# A nanobody at the surface of CzrA

The surface covered by our nanobody was mostly helical, with strands and loops along one side. It offered a patch of leucine and methionine, surrounded by glutamines and positively charged lysines. It belonged to CzrA, a putative HTH-type transcriptional repressor from Lactobacillales.

Here is the target sequence: MYDEQVIEELAQFFKAVADASRLKLLLYLMKQEANVNELAEATGLTLSGVSQQLKLLKLMKLVKSSKQGKYVYYSLDDHHVKHIINDSLIHLSEGGSE

And here is the starting nanobody: EVQLVESGGGLVQPGGSLTLSCAASGSTFNIAVMAWYRQAPGKKRELVAGIFTGGITRYMDSVKGRFTISRDNAKNSVYLQMNSLRAEDTAVYYCAAEMAVIDERGIEIIYWGQGTLVTVSS

Structure prediction before any mutation:
Amino acid sequence: MYDEQVIEELAQFFKAVADASRLKLLLYLMKQEANVNELAEATGLTLSGVSQQLKLLKLMKLVKSSKQGKYVYYSLDDHHVKHIINDSLIHLSEGGSE
Amino acid sequence: EVQLVESGGGLVQPGGSLTLSCAASGSTFNIAVMAWYRQAPGKKRELVAGIFTGGITRYMDSVKGRFTISRDNAKNSVYLQMNSLRAEDTAVYYCAAEMAVIDERGIEIIYWGQGTLVTVSS
């Protein structure tokens, strides 16, 4: 049995992932790294909204940033997040058969 | 611009407790993350705990179960309850406000407090 700290940490992790706006950002970053402007354009979110969501994703170590020339680019920080999202998408595409 | 005022540091015995407080003032509506960092002598500044506007939290491994971060959005304040303190927790603790402000290059905007010293000693 996992202790309460581990359970709470896991809950915080899923809370960070379980949001449509954050999933749009994560899904885009699974394909390629991007700066804030590219993420806003691709997701339809405002620049302020993208920045706010990226701060949470960075806090939770789901994304990382690097300066490349004049711009800061974001990418996935945790390969496990990529696998969880991919498996979830596969599950949804196979859903209804059980 | 944001100003941060920390308080609550001091000398405490191993196993003791302290509560750190940080009040934010100024243009606070765009603060996305409030956090506590610490820096021990000769070491890099490191994240201790962070809390997002929506209440999601993260802790460094060595403080999990001992430290609790909380946030009062109405007062624009963040607190760090530190229990079961150890000698290795001795450091200057800094409050930080990470902004959701847009620079076209994506450069992060973080405001820092002056720091408050926590000493854990027999």
């Amino acid at each position: 049995m996992y202790d309460e700290q581990v359970i709470e940490e896991l809950a915080q992790f899923f809370k960070a992932v379980a949001d449509a706006s954050r999933l749009k950002l994560l899904l885009y970053l699974m394909k390629q790294e991007a700066n804030v402007n590219e993420l806003a354009e691709a997701t339809g979110l405002t620049l302020s909204g993208v920045s706010q969501q990226l701060k949470l994703l960075k806090l939770m170590k789901l994304v990382k940033s690097s300066k490349q020339g004049k711009y800061v680019y974001y990418s996935l920080d945790d390969h496990h997040v990529k696998h969880i999202i991919n498996d979830s998408l596969i599950h949804l595409s196979e859903g209804g058969s059980e | 611009e944001v100003q941060l005022v920390e308080s609550g540091g001091g000398l405490v015995q191993p196993g003791g407790s302290l509560t750190l407080s940080c009040a934010a003032s100024g243009s606070t509506f765009n603060i996305a993350v409030m956090a506590w960092y610490r820096q021990a002598p000769g070491k890099k500044r490191e994240l201790v705990a962070g809390i997002f506007t929506g209440g999601i939290t993260r802790y460094m491994d060595s403080v999990k179960g001992r430290f609790t971060i909380s946030r009062d959005n109405a007062k624009n304040s963040v607190y760090l309850q530190m229990n079961s303190l150890r000698a290795e927790d001795t450091a200057v603790y800094y409050c930080a406000a990470e902004m959701a402000v847009i620079d076209e290059r994506g450069i992060e905007i973080i405001y820092w407090g002056q720091g408050t010293l926590v000493t854990v000693s027999s």

Residues are numbered sequentially along each chain, without an antibody numbering scheme. All structures and shifts in binding were computed, and none was checked by experiment. Each candidate was made from the best design so far, the incumbent, and compared with it.

## CDR3 and CDR1 near target K55

We begin with E98D in the binder's CDR3, for which predicted affinity fell sharply. The glutamate had made no steady contact with the target, yet with the shorter aspartate the complex could not be modelled reliably. The contacts did not explain this, and the starting design remained the incumbent.

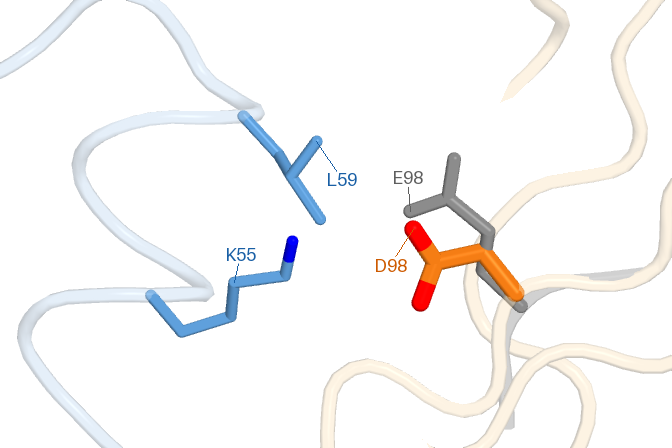
E98D near target K55 and L59, with the old binder laid onto the new pose, the old side chain in gray, the new one in orange and target residues in blue. The close-ups each come from a single predicted structure, whose polar contacts are dashed; the text follows the consensus of the predictions, so the two can differ.

A32D, in CDR1, was expected to reduce affinity greatly. The alanine had rested against target K55, and with aspartate no dependable binding arrangement emerged. An acid beside a lysine may sound attractive, but this spot perhaps had too little room for it.

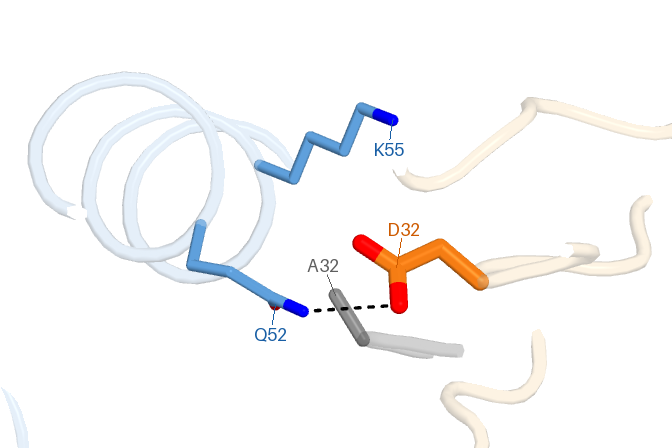
A32D beside target Q52 and K55.

## Around target Q52 and its neighbors

With F52H, in CDR2, predicted affinity rose substantially. Phenylalanine had lain against target Q52 and L56. Histidine kept the L56 contact and hydrogen-bonded to both the side chain and the backbone of Q52, suggesting that a polar ring suited this partly polar site.

Elsewhere, binder E98 gained a salt bridge to target K55 and binder E104 met target N37, while binder I102 and R105 lost touch with target S48 and K70, respectively. This candidate became the incumbent.

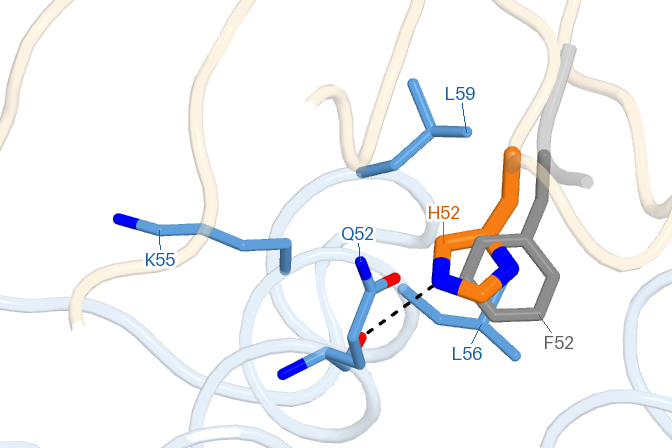
F52H among target Q52, K55, L56 and L59.

Next came A100Y in CDR3, and predicted affinity dropped steeply. Alanine had touched target Q52, whereas tyrosine also reached S48 and S51 and formed a hydrogen bond to Q52. The added contacts did not account for the loss, although the large ring may have been awkward to accommodate.

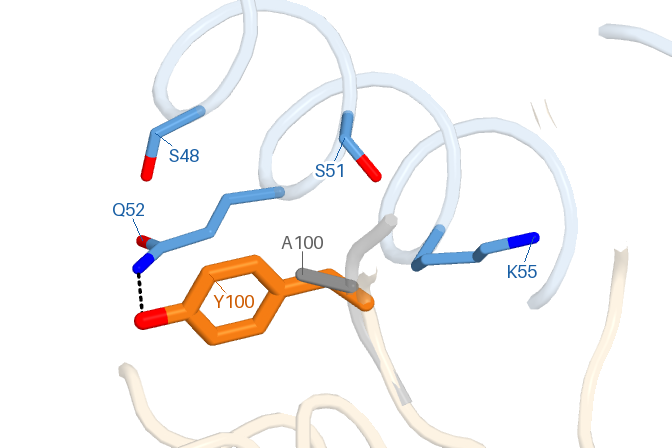
A100Y with target S48, S51, Q52 and K55.

G54E, back in CDR2, was expected to enhance affinity. Glycine had no lasting contact there, but glutamate formed a salt bridge with target R22 and a hydrogen bond with target Q53. It seemed to recruit unused polar partners without sacrificing other contacts. The incumbent now carried F52H+G54E.

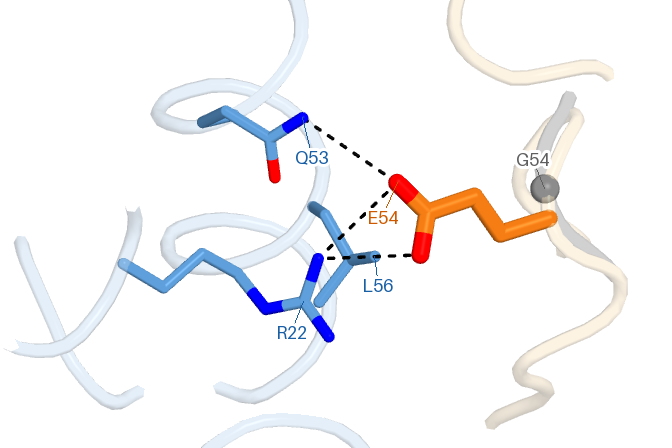
G54E near target R22, Q53 and L56.

## The patch around target L59

For V33D in CDR1, predicted affinity fell a long way. Valine had packed against target K55 and L59, and the aspartate candidate could not be placed on the target with confidence. Burying a charge against leucine was a likely cost, even with a lysine nearby.

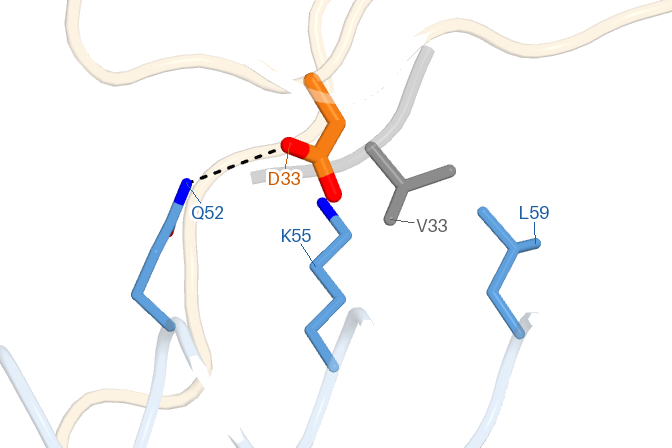
V33D beside target Q52, K55 and L59.

The CDR2 substitution R58F was expected to reduce affinity severely. Arginine had lain along target L59, M60 and K61 and donated a hydrogen bond to the L59 backbone. Phenylalanine removed the like-charge pairing with K61, but gave up that bond and the M60 contact, apparently a poor exchange. Side-chain hydrogen bonds from binder H52 to target Q52 and from binder E108 to target S65 also disappeared.

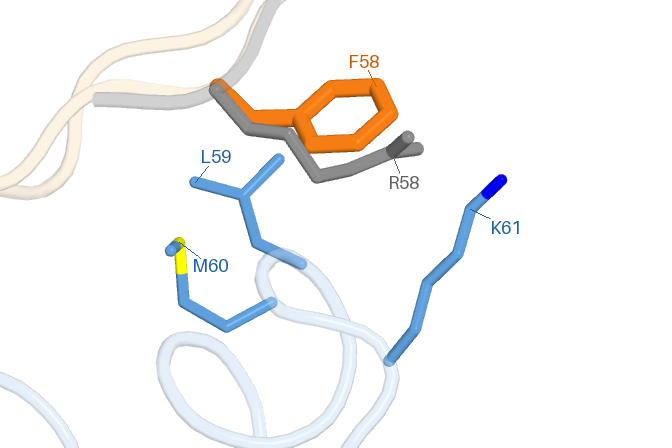
R58F alongside target L59, M60 and K61.

## CDR3 along the target strand

When CDR3 received G106L, predicted affinity fell. Glycine had only grazed target V36 and V72. Leucine settled against target N35, V36 and Y71, and binder E108 picked up contacts with target V72 and Y74. However, the backbone hydrogen bond between binder R105 and target V72 was lost, so glycine may have allowed the loop shape that this pairing needed.

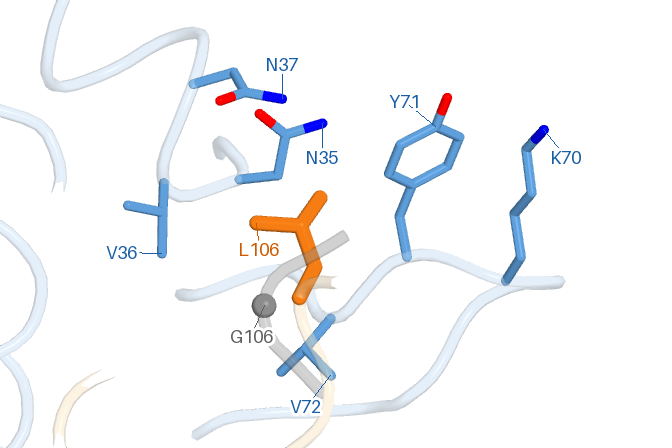
G106L among target residues including N35, V36, Y71 and V72.

One position earlier, R105Y left predicted affinity essentially unchanged. Tyrosine preserved the packing against target Y71 and the backbone bond to V72, and added contact with K70, while binder I102 regained target S48. A main-chain interaction could plausibly tolerate either side chain. The incumbent kept its arginine.

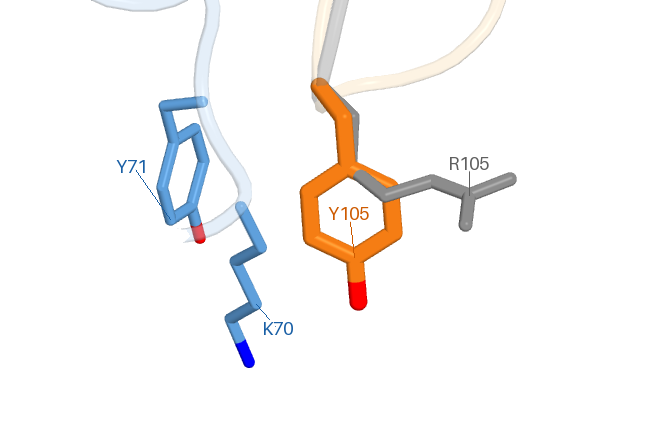
R105Y next to target K70 and Y71.

## The loops facing target Q52 and K55

With H52Y in CDR2, predicted affinity fell heavily. Tyrosine still touched target Q52 and L56 but lacked histidine's hydrogen bonds, and binder E54 lost its links to target R22 and Q53. Recall that phenylalanine had also fared worse than histidine. The site seemed to favor the compact ring and its nitrogens, for which a hydroxyl on a larger ring was no substitute.

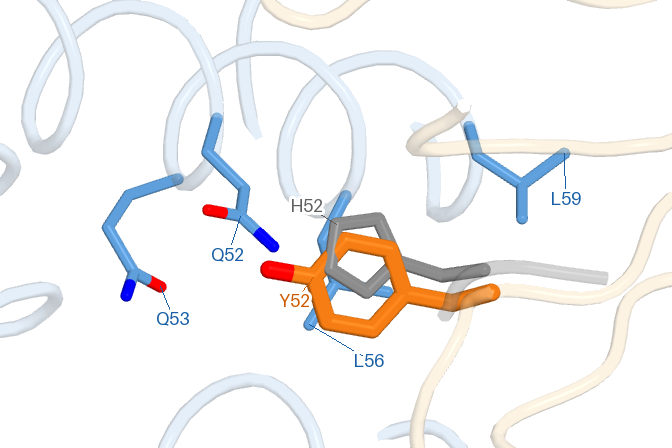
H52Y with target Q52, Q53, L56 and L59.

A32Y, in CDR1, was expected to reduce affinity by a wide margin. Where alanine had fitted against target K55, tyrosine yielded no trustworthy model of the complex. Crowding was a reasonable guess, though there were no reliable contacts to confirm it.

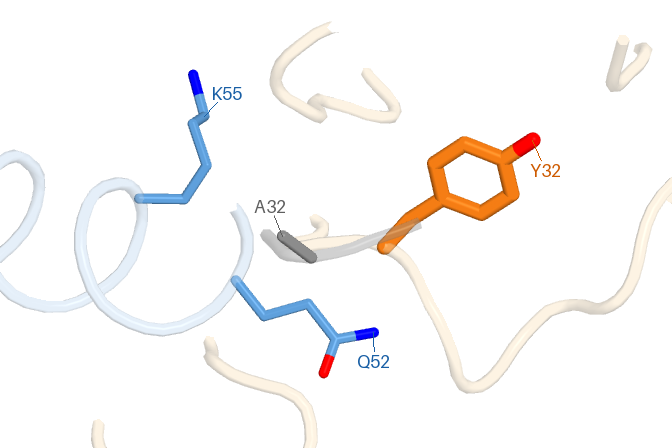
A32Y near target Q52 and K55.

At the same position, A32H sent predicted affinity far down. Histidine touched target Q52 as well as K55, but binder V33 lost its packing on target L59, binder R58 its bond to the L59 backbone, and binder H52 its bond to the target Q52 side chain. Aspartate, tyrosine and histidine had all done poorly here, pointing to alanine's small size as the useful property.

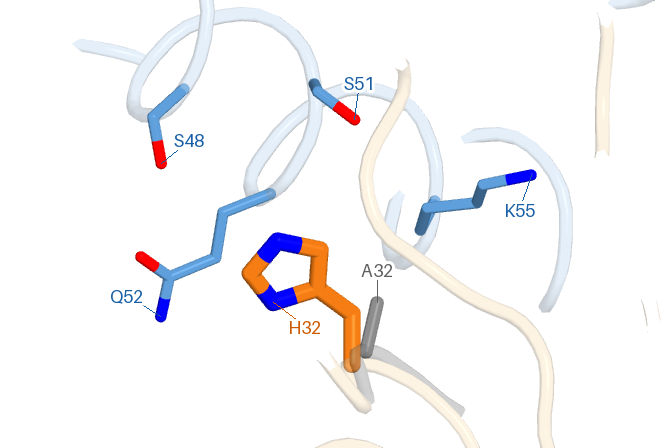
A32H with target S48, S51, Q52 and K55.

For A100N in CDR3, predicted affinity held about level. Asparagine kept contact with target Q52, packed against S51, and hydrogen-bonded to S51 and the Q52 backbone. Meanwhile, binder H52 lost its bond to the Q52 side chain, so gains and losses may have cancelled. This modest side chain was tolerated better than tyrosine, but it was not carried forward.

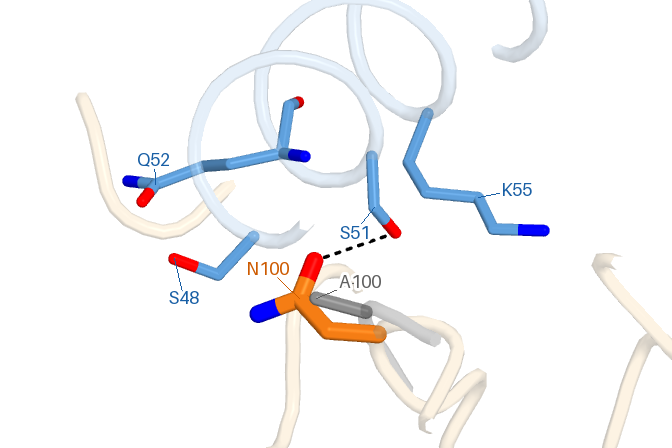
A100N beside target S48, S51, Q52 and K55.

## The threonines of CDR2

T57Q made no appreciable difference to predicted affinity. Threonine had hydrogen-bonded to target Q12 through both backbone and side chain. Glutamine retained the backbone bond and replaced the other with packing, which apparently served about as well. The incumbent stood.

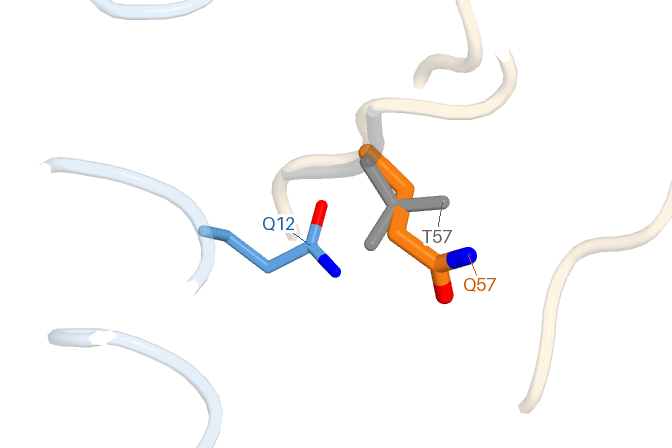
T57Q next to target Q12.

With T53S, predicted affinity stayed much the same. Threonine had scarcely reached target Q52, whereas serine formed a hydrogen bond to it, and binder K64 stopped packing against target E9. A new hydrogen bond often just replaces one to water, which may be why there was no clear gain. Serine was not adopted.

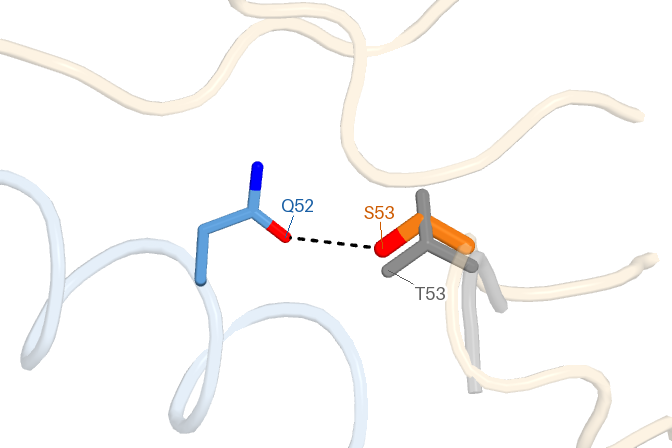
T53S next to target Q52.

## CDR3 beside target N37

E104L was expected to reduce affinity. Glutamate had rested on target N37 and Y71, while leucine only brushed N37 and L47. The branched, nonpolar side chain seemed a poorer fit for this surface, and a new contact between binder K64 and target Q5 did not make up the difference.

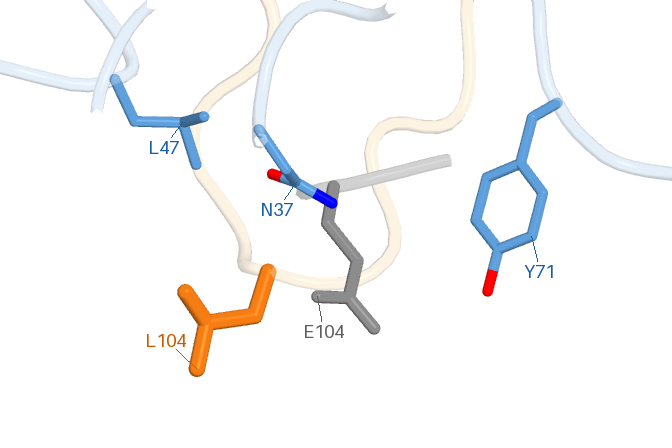
E104L among target N37, L47 and Y71.

## CDR2 over target L59 to K61

With R58Y, predicted affinity fell sharply. Like phenylalanine, tyrosine contacted target L59 and K61 but lacked arginine's M60 contact and its bond to the L59 backbone. Binder I56 also lost contact with target A16. The hydroxyl evidently did not stand in for arginine's hydrogen-bond donor.

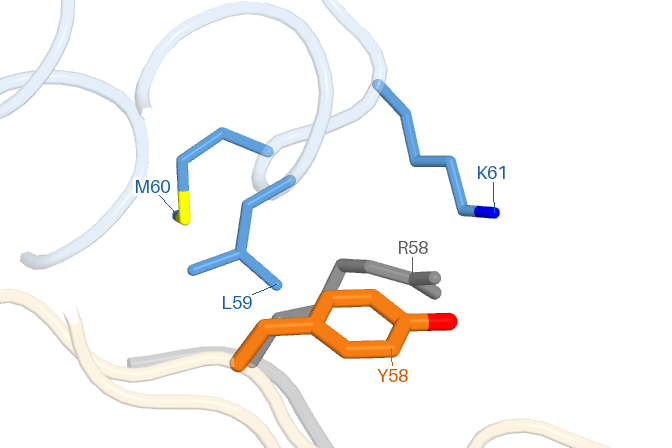
R58Y alongside target L59, M60 and K61.

The candidate bearing I51W showed a fall in predicted affinity. Isoleucine and tryptophan each made only glancing contact with target L59, so the effect was probably indirect. Binder H52 lost its bond to the target Q52 side chain, while binder E108 gained one to target Y74. The bulky ring may have disturbed the shape of CDR2.

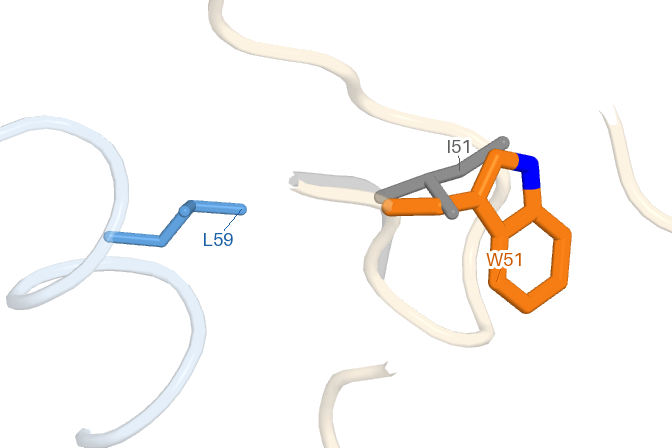
I51W near target L59.

R58W was expected to reduce affinity, though less drastically than the other aromatic substitutions there. Tryptophan retained contact with target L59, M60 and K61 but made no bond to the L59 backbone. Binder A32 gained contact with target Q52, and binder E108 lost its bond to target S65. Reaching M60 may have softened the loss, but only arginine combined that reach with the hydrogen bond.

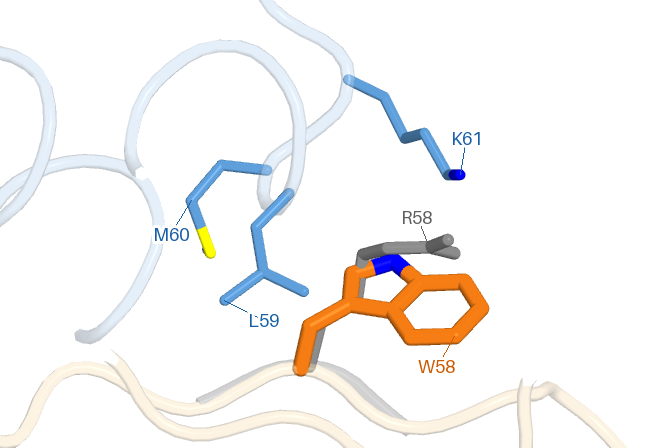
R58W alongside target L59, M60 and K61.

## The whole interface

The best design overall carried F52H+G54E, with predicted affinity far above that of the starting nanobody and a confidently modelled interface.

Here is its sequence: EVQLVESGGGLVQPGGSLTLSCAASGSTFNIAVMAWYRQAPGKKRELVAGIHTEGITRYMDSVKGRFTISRDNAKNSVYLQMNSLRAEDTAVYYCAAEMAVIDERGIEIIYWGQGTLVTVSS

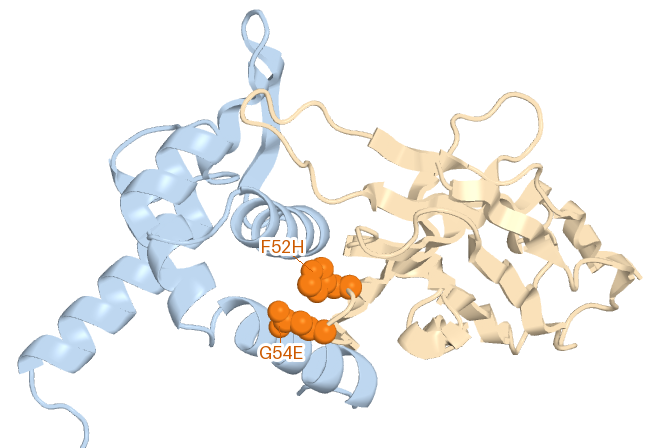
The final complex, with the target in pale blue, the binder in pale orange and the side chains from F52H+G54E as orange spheres.

So what did this target want from a binder? The predictions favored well-placed polar groups in CDR2: histidine at 52 to bond with target Q52, glutamate at 54 to engage target R22 and Q53, and arginine at 58 to span target L59 to K61 and bond to the backbone. Beside them, they favored a small alanine at binder position 32 and a nonpolar valine at 33 against target K55. Binder I56 covered target L56 and M60, and binder K64 and E108 supplied salt bridges, although none of these was varied.

In CDR3, the predictions favored keeping E98, E104 and G106, along with the backbone pairing to target V72. Binder positions 53, 57 and 105 tolerated the substitutions tried, and position 100 accepted alanine or asparagine. The models argued against aspartate at 32 or 33, bulky rings at 32, 51 or 100, phenylalanine or tyrosine at 52, and aromatic replacements at 58. Extra contacts alone did not ensure higher predicted affinity, which rose where a polar side chain found suitable partners and left most of the surrounding interface intact.